Interviewer: The target is a bacterial anti-sigma factor antagonist.

Target sequence: MRTREHSDQGVQVLAIDGEIDLACSPDLRTLLHAYAKKKSPALLLDFQGVTYVDSSGLATLIEYVRLAQPFGGKFGLAHVSERVRTIFDLVRLSEFFPIYPTLAEARAALLAAPGV

Starting minibinder sequence: SDDDLDANQLFVAWRLSAAEAEEFRRIVVGRVKDPRARRRADRRIRRLSAKIAEQKEIFRAKGFGKFSGPFESGEARRILARLLRYFDELLRNL

Backbone model:
Amino acid sequence: MRTREHSDQGVQVLAIDGEIDLACSPDLRTLLHAYAKKKSPALLLDFQGVTYVDSSGLATLIEYVRLAQPFGGKFGLAHVSERVRTIFDLVRLSEFFPIYPTLAEARAALLAAPGV
Amino acid sequence: SDDDLDANQLFVAWRLSAAEAEEFRRIVVGRVKDPRARRRADRRIRRLSAKIAEQKEIFRAKGFGKFSGPFESGEARRILARLLRYFDELLRNL
């Protein structure tokens, strides 16, 4: 698993390449936990390069939703492959956070925060 | 060590139901173009789904009942560990 980070218009983006499995989930968890500690207002995972996710990976994603709830952090995924989408559908992962077809749509949705 | 990481993993694995496993099987098997490979995939997914259902039933029958309580029994934790292994094997066969 390789990762690249950048911020875009107030949205923290994490691009992930490879498999998210038991061997890699601790590293992902460390990154997500750091975003939660900073109270990131919007986190977008770019899944274009993700080829597989196992139960540990799924659990890590759900954990972030729970960590972000106290500060109202927004979370979403973009560009999920057909294989990974099938895995997500099996466990109804869309009940926990939105999954967008493209990075552009995801960014637009996360930037459409409630007015202040 | 993250011994409590398992709570989210157990929740993920437990969400698999018989109805959803059947829908999942149809989706995965339907993507396989070669008829012989399709039949092999179908048999493998059916077998893994049956093993998952068996472990859930053993867990229920022994009175462990639900994920909301403490998992203090070593037997309960071993059953759940097997459930997670079968679930991850099922996912790998996509």
């Amino acid at each position: 698993m390789r990762t690249r980070e950048h911020s875009d218009q107030g949205v923290q983006v994490l691009a992930i390449d490879g498999e998210i499995d038991l061997a890699c989930s601790p590293d992902l968890r460390t990154l997500l936990h750091a975003y939660a500690k900073k109270k990131s207002p919007a986190l977008l995972l770019d899944f274009q390069g993700v080829t597989y996710v196992d139960s540990s990976g799924l659990a890590t994603l759900i954990e972030y939703v729970r960590l972000a709830q106290p500060f109202g952090g927004k979370f979403g995924l973009a560009h999920v492959s057909e294989r990974v989408r099938t895995i997500f559908d099996l466990v109804r992962l869309s009940e926990f956070f939105p999954i967008y077809p493209t990075l552009a749509e995801a960014r637009a949705a996360l930037l459409a925060a409630p007015g202040v | 060590s993250d011994d409590d990481l398992d709570a989210n993993q157990l929740f993920v694995a437990w969400r698999l139901s018989a109805a959803e496993a059947e829908e999942f099987r149809r989706i995965v098997v339907g993507r396989v173009k070669d008829p012989r490979a399709r039949r092999r995939a179908d048999r493998r997914i059916r077998r893994l789904s049956a093993k998952i259902a068996e472990q859930k039933e053993i867990f229920r029958a022994k009175g462990f009942g639900k994920f909301s309580g403490p998992f203090e029994s070593g037997e309960a934790r071993r059953i759940l560990a097997r459930l997670l292994r079968y679930f991850d094997e099922l996912l790998r066969n996509l």

Designer: All structures and binding outcomes here are computed predictions, not laboratory measurements.

Interviewer: The first round changes the binder's E to F at position 20, R to H at 31 and L to A at 94. Does it gain affinity?

Designer: No, predicted affinity drops. In the parent, R31 forms a salt bridge with target E82 and a hydrogen bond to T86, L94 rests on target I87, and E20 only grazes the target. The variant has no reliable placement, so the cause is unresolved.

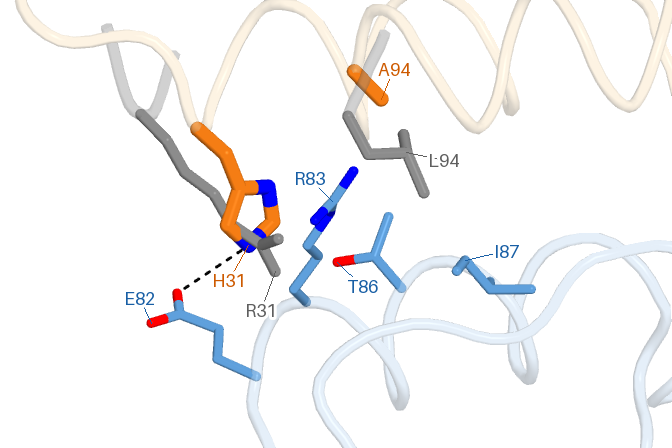
R to H at position 31 and L to A at 94 near target E82, T86 and I87, with old side chains gray, new ones orange and target residues blue. In every panel, a dashed line is a polar contact in that particular model; the text goes by what most predictions agree on, which may be fewer bonds.

Interviewer: How do L to R at position 5, Q to K at 9 and V to I at 12 look for binding?

Designer: Very promising: predicted binding improves greatly, making this the parent. All three lie in helix 1. R5 now lies against target R29 despite their like charges, and K9 hydrogen bonds to target S56, which glutamine hardly reached. I12 keeps valine's contacts with target L58 and A59 and extends to I62 and V91. It plausibly fills that hydrophobic patch better, though no substitution can take sole credit.

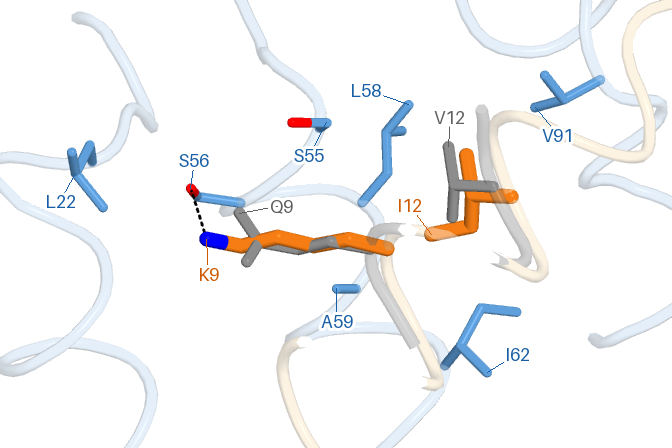
V to I at position 12 and Q to K at 9, with target S56, L58, A59, I62 and V91.

Interviewer: Does binding rise after R to F at position 5 and F to S at 87?

Designer: No, it is predicted to fall. F5 spreads across target R29, A59, T60 and E63, but in helix 4, S87 loses phenylalanine's packing against target S55 and V91. That loss may outweigh the added contacts, although the two effects aren't separated.

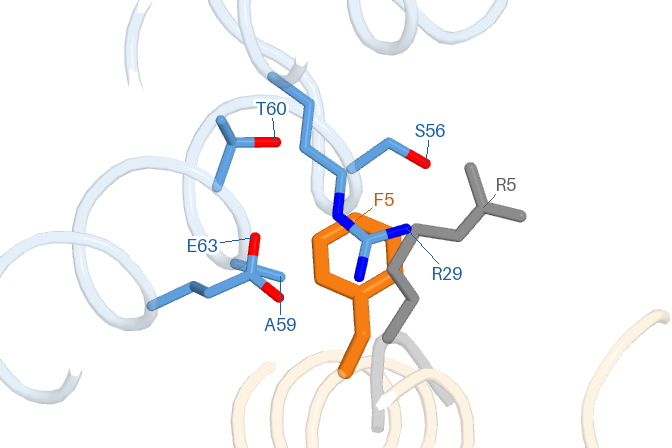
R to F at position 5, with target R29, A59, T60 and E63.

Interviewer: Would R to W at position 5 with D to L at 88 make the binder better?

Designer: Probably not; it looks far worse in the prediction. The parent's D88, in helix 4, hydrogen bonds to the side chain and backbone of target S55, which leucine's side chain cannot do. The variant's placement is uncertain, and W5 may contribute too.

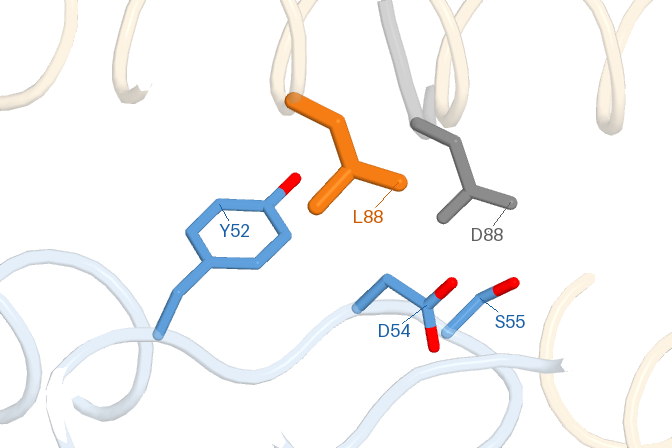
D to L at position 88, overlaid on the parent's pose, with target Y52, D54 and S55.

Interviewer: Would the variant with R to V at position 15 be preferred over the parent?

Designer: No, the parent is predicted to bind far better. Its R15, in helix 1, forms a salt bridge with target E95, hydrogen bonds to the backbone of V91, and lies against V91, R92 and F96. Valine lacks both the reach and the charge, which probably explains why no convincing complex emerges.

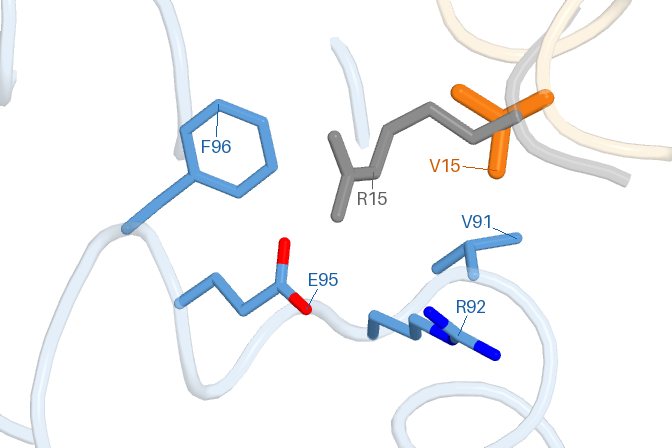
R to V at position 15, with target V91, R92, E95 and F96.

Interviewer: Is F to G at position 67 a gain-of-affinity substitution?

Designer: Yes, predicted affinity improves, and G67 is carried forward. Neither residue at this loop position makes steady contact with the target. Elsewhere, binder F11 gains target I62, while K9 loses its hydrogen bond to target S56 and I12 loses target V91. These shifts don't readily explain the gain.

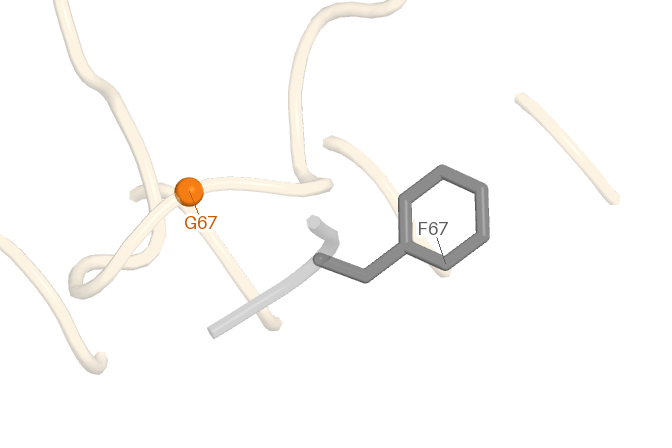
F to G at position 67, with the earlier binder overlaid on the variant's pose and no target residue nearby.

Interviewer: How does R to W at position 15 look for binding?

Designer: Poor; modelled binding deteriorates sharply, with no dependable pose. Tryptophan offers plenty of packing surface but cannot replace arginine's salt bridge to target E95. Bulk alone seems insufficient.

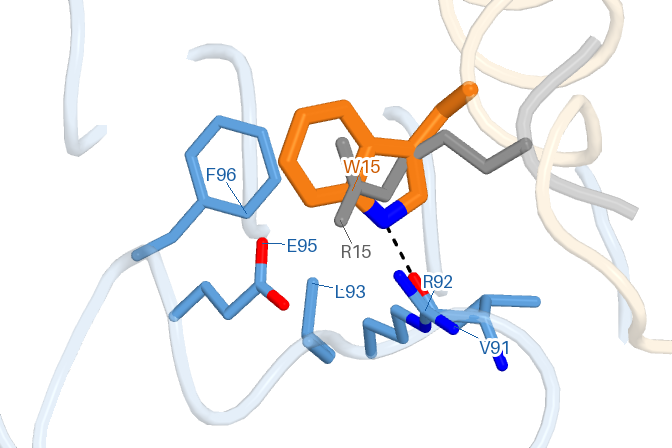
R to W at position 15, with target V91, R92, E95 and F96.

Interviewer: Does binding rise after I to R at position 12?

Designer: No, it falls steeply in the prediction, and the binder cannot be placed reliably. I12 sits against target L58 and A59, a nonpolar surface where a long, charged side chain is probably costly to bury.

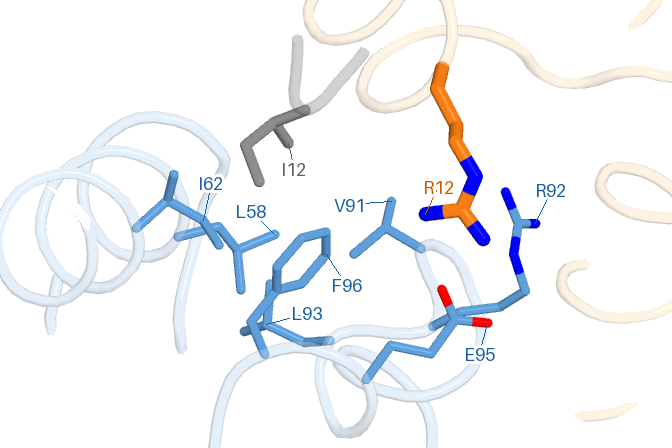
I to R at position 12, overlaid on the parent's pose, with target L58, I62, V91 and F96.

Interviewer: Would W to M at position 14 with S to N at 73 make the binder better?

Designer: Probably, yes. Predicted binding improves, and this becomes the parent. Position 14 is in helix 1 and 73 is in a loop, and neither steadily touches the target before or after. The contacts leave this gain unexplained.

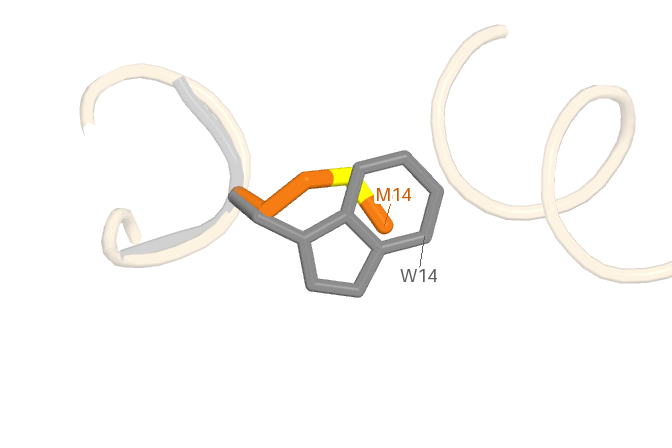
W to M at position 14, with no target residue close enough to draw.

Interviewer: Would R to L at position 5 be preferred over the parent for engaging the target?

Designer: No; neither is predicted to bind better, so R5 stays. Leucine still touches target R29, without the like charge, and adds A59, while binder I12 loses that A59 contact. Since this restores the starting residue, arginine here seems unnecessary for keeping the earlier gain.

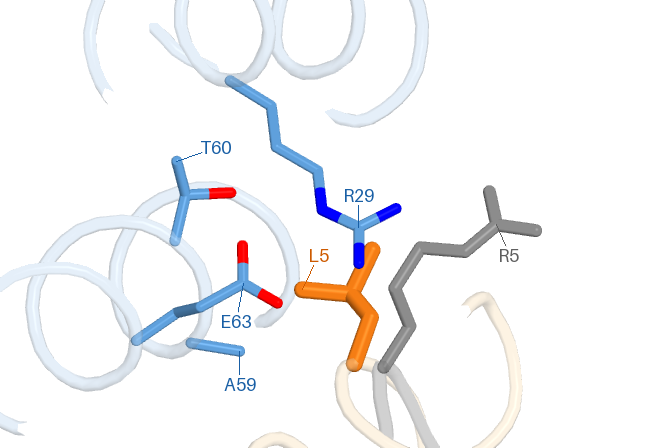
R to L at position 5, with target R29, A59, T60 and E63.

Interviewer: Is R to Y at position 15 a gain-of-affinity substitution?

Designer: No, it greatly reduces predicted affinity and leaves the pose uncertain. Tyrosine can donate a hydrogen bond, but it probably cannot match how arginine engages both the target's V91 backbone and the charge on E95.

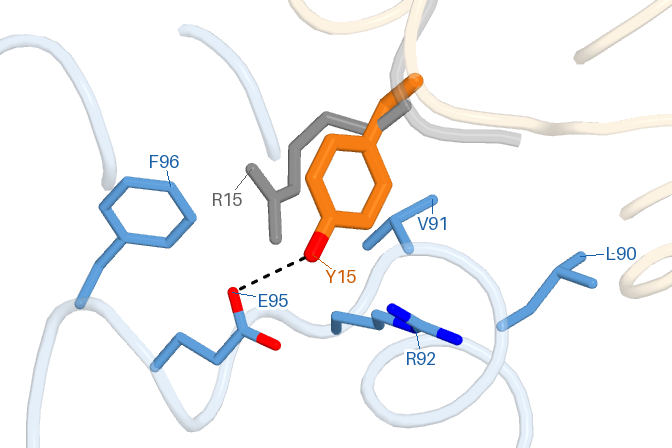
R to Y at position 15, with target V91, R92, E95 and F96.

Interviewer: How does L to V at position 94 look for binding?

Designer: Unremarkable, with predicted binding about the same, so L94 stays. At the binder's last position, valine keeps leucine's packing against target R83, T86 and I87 and adds a backbone hydrogen bond to R83. Either hydrophobic side chain appears adequate.

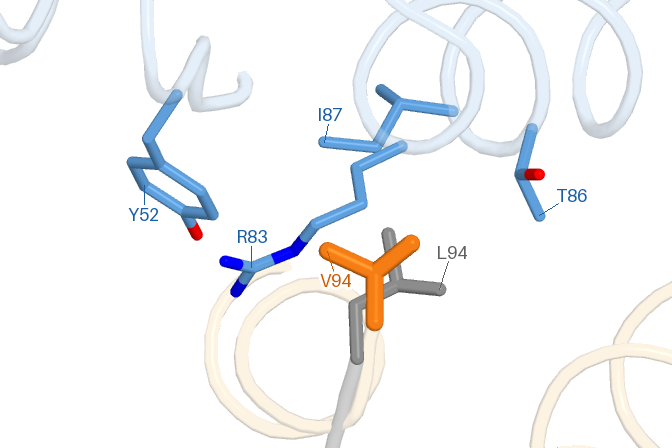
L to V at position 94, with target R83, T86 and I87.

Interviewer: Does binding rise after I to F at position 12?

Designer: No, computed binding falls a long way. Phenylalanine keeps target L58, A59 and I62 and also reaches V91 and L93. However, binder K9, F11 and R15 lose their packing against target A59, I62 and V91, respectively. The ring may be too large for its neighbours to settle, so touching more residues need not mean fitting better.

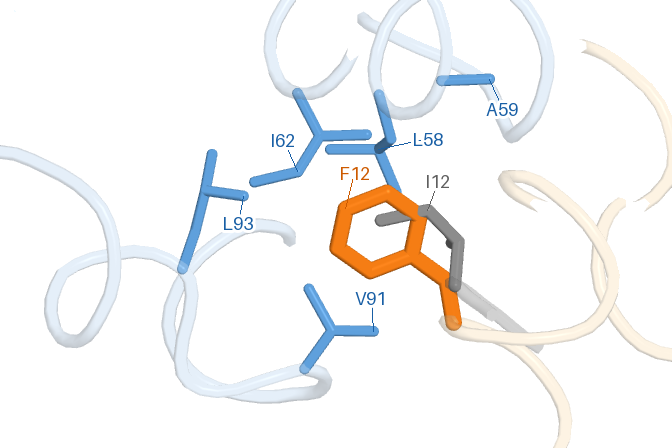
I to F at position 12, with target L58, A59, I62, V91 and L93.

Interviewer: Would N to D at position 8 with E to F at 20 make the binder better?

Designer: Probably not; the prediction is much worse. In helix 1, D8 turns a hydrogen bond with target R66 into a salt bridge. In helix 2, F20 still lies against target L90 and R92 but gives up glutamate's salt bridge to R92. The cost could come from that loss or from partly burying the new charge at position 8.

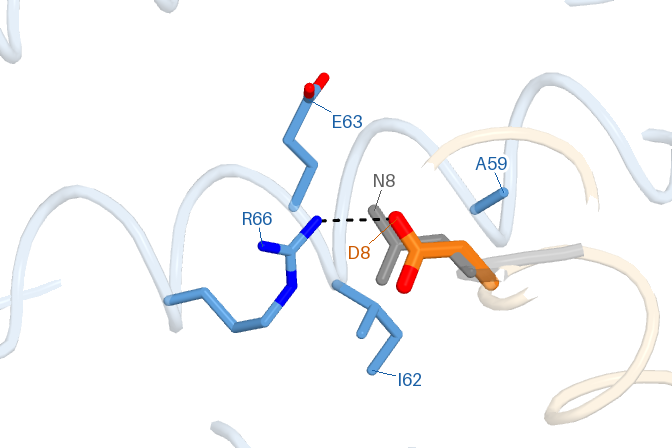
N to D at position 8, with target A59, I62, E63 and R66.

Interviewer: Would F to L at position 87 with D to Y at 88 be preferred over the parent?

Designer: No, the parent is expected to bind much better, and the variant has no trustworthy pose. F87 covers target S55, L58, L90 and V91, while D88 hydrogen bonds to target S55. Leucine may underfill the first site and tyrosine may crowd the second.

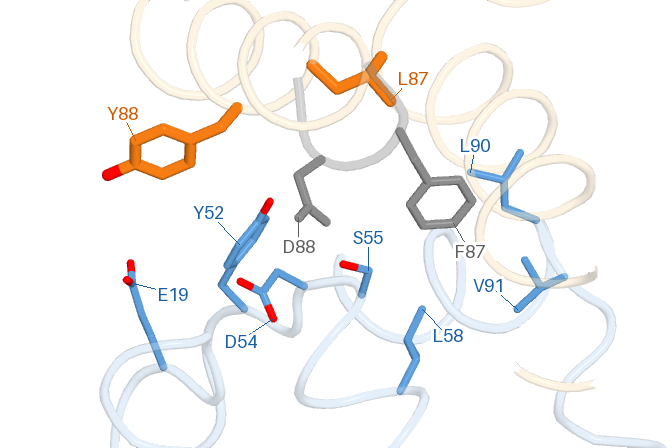
F to L at position 87 and D to Y at 88, overlaid on the parent's pose, with target D54, S55, L58, L90 and V91.

Interviewer: Is F to W at position 87 a gain-of-affinity substitution?

Designer: No, predicted affinity is much lower. Tryptophan still meets target S55, L90 and V91 but misses L58, and binder I12 loses target I62. The site seems to suit phenylalanine's shape better than a larger ring system.

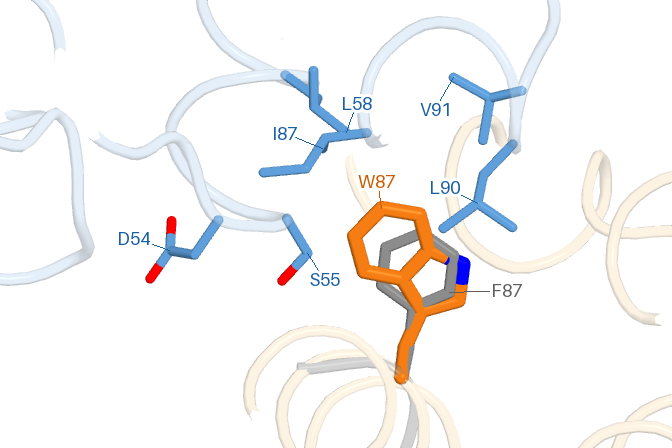
F to W at position 87, with target S55, L58, L90 and V91.

Interviewer: How do R to D at position 5, R to H at 15 and D to Y at 88 look?

Designer: Poor; predicted binding deteriorates badly, with no clear placement. Histidine is shorter than arginine and mostly neutral, so the salt bridge to target E95 probably goes, and tyrosine may disrupt the bonds to target S55. D5 could in principle pair with target R29, but its own effect is unknown.

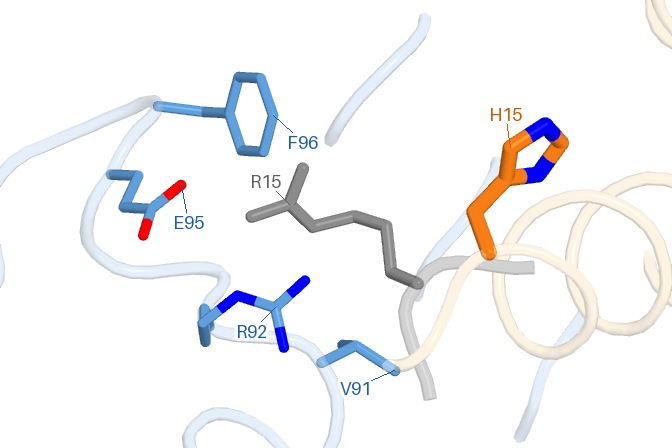
R to H at position 15, overlaid on the parent's pose, with target V91, R92, E95 and F96.

Interviewer: Does binding rise after D to T at position 88?

Designer: No, it is predicted to fall sharply, and the pose becomes unreliable. Threonine removes a like charge beside target D54, but its hydroxyl probably cannot reproduce aspartate's hold on target S55. With position 88 changed alone, this suggests those hydrogen bonds outweigh any repulsion.

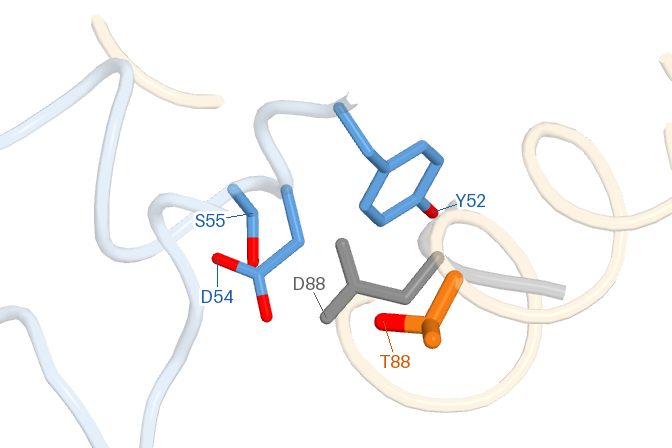
D to T at position 88, overlaid on the parent's pose, with target Y52, D54 and S55.

Interviewer: Would R to Y at position 5, R to Q at 15 and D to H at 88 make the binder better?

Designer: Probably not; modelled binding is far worse, without a credible pose. Glutamine lacks the charge that pairs with target E95, and histidine lacks the carboxylate that engages target S55. That fits the single substitutions at those positions, though the effect of Y5 can't be separated.

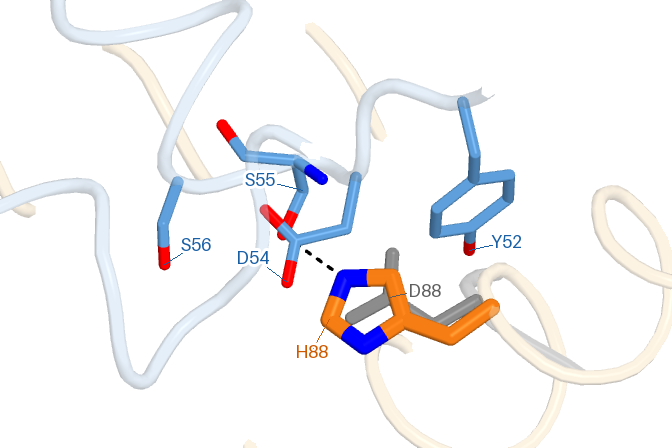
D to H at position 88, with target Y52, D54, S55 and S56.

Interviewer: Which design comes out best overall?

Designer: The parent formed in the ninth round, which is predicted to bind far better than the start, with a confidently modelled interface. It carries L to R at position 5, Q to K at 9, V to I at 12, W to M at 14, F to G at 67 and S to N at 73.

Final sequence: SDDDRDANKLFIAMRLSAAEAEEFRRIVVGRVKDPRARRRADRRIRRLSAKIAEQKEIFRAKGFGKGSGPFENGEARRILARLLRYFDELLRNL

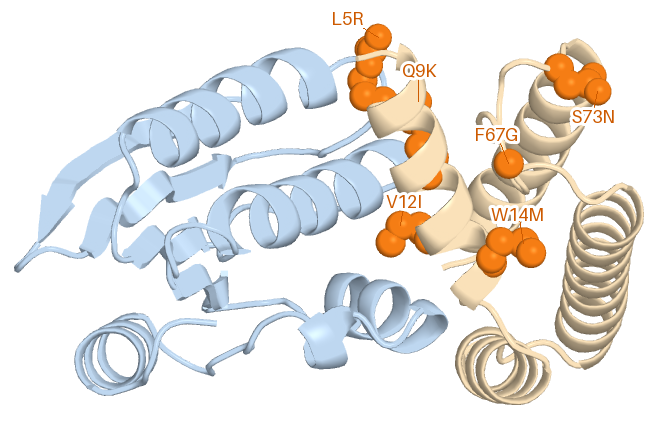
The final complex, with the target pale blue, the binder pale orange and side chains that differ from the start as orange spheres.

Interviewer: What does this target want from a binder?

Designer: The predictions favor closely fitted hydrophobic side chains flanked by specific polar contacts, mainly from helices 1 and 4. Isoleucine at 12 and phenylalanine at 87 cover the target's patch of L58, A59, I62, L90 and V91. Arginine at 15 reaches target E95 and the V91 backbone, and aspartate at 88 holds target S55. Binder N8 and E20, facing target R66 and R92, also look worth keeping, though their separate contributions are unknown.

There is more freedom at position 5, where arginine or leucine serves, and at 94, which takes leucine or valine. Positions away from the interface, such as 67, can also improve predicted binding. The predictions argue against a charge or an aromatic ring at 12, a larger ring at 87, and replacing R15 or D88 merely because each sits near a like charge.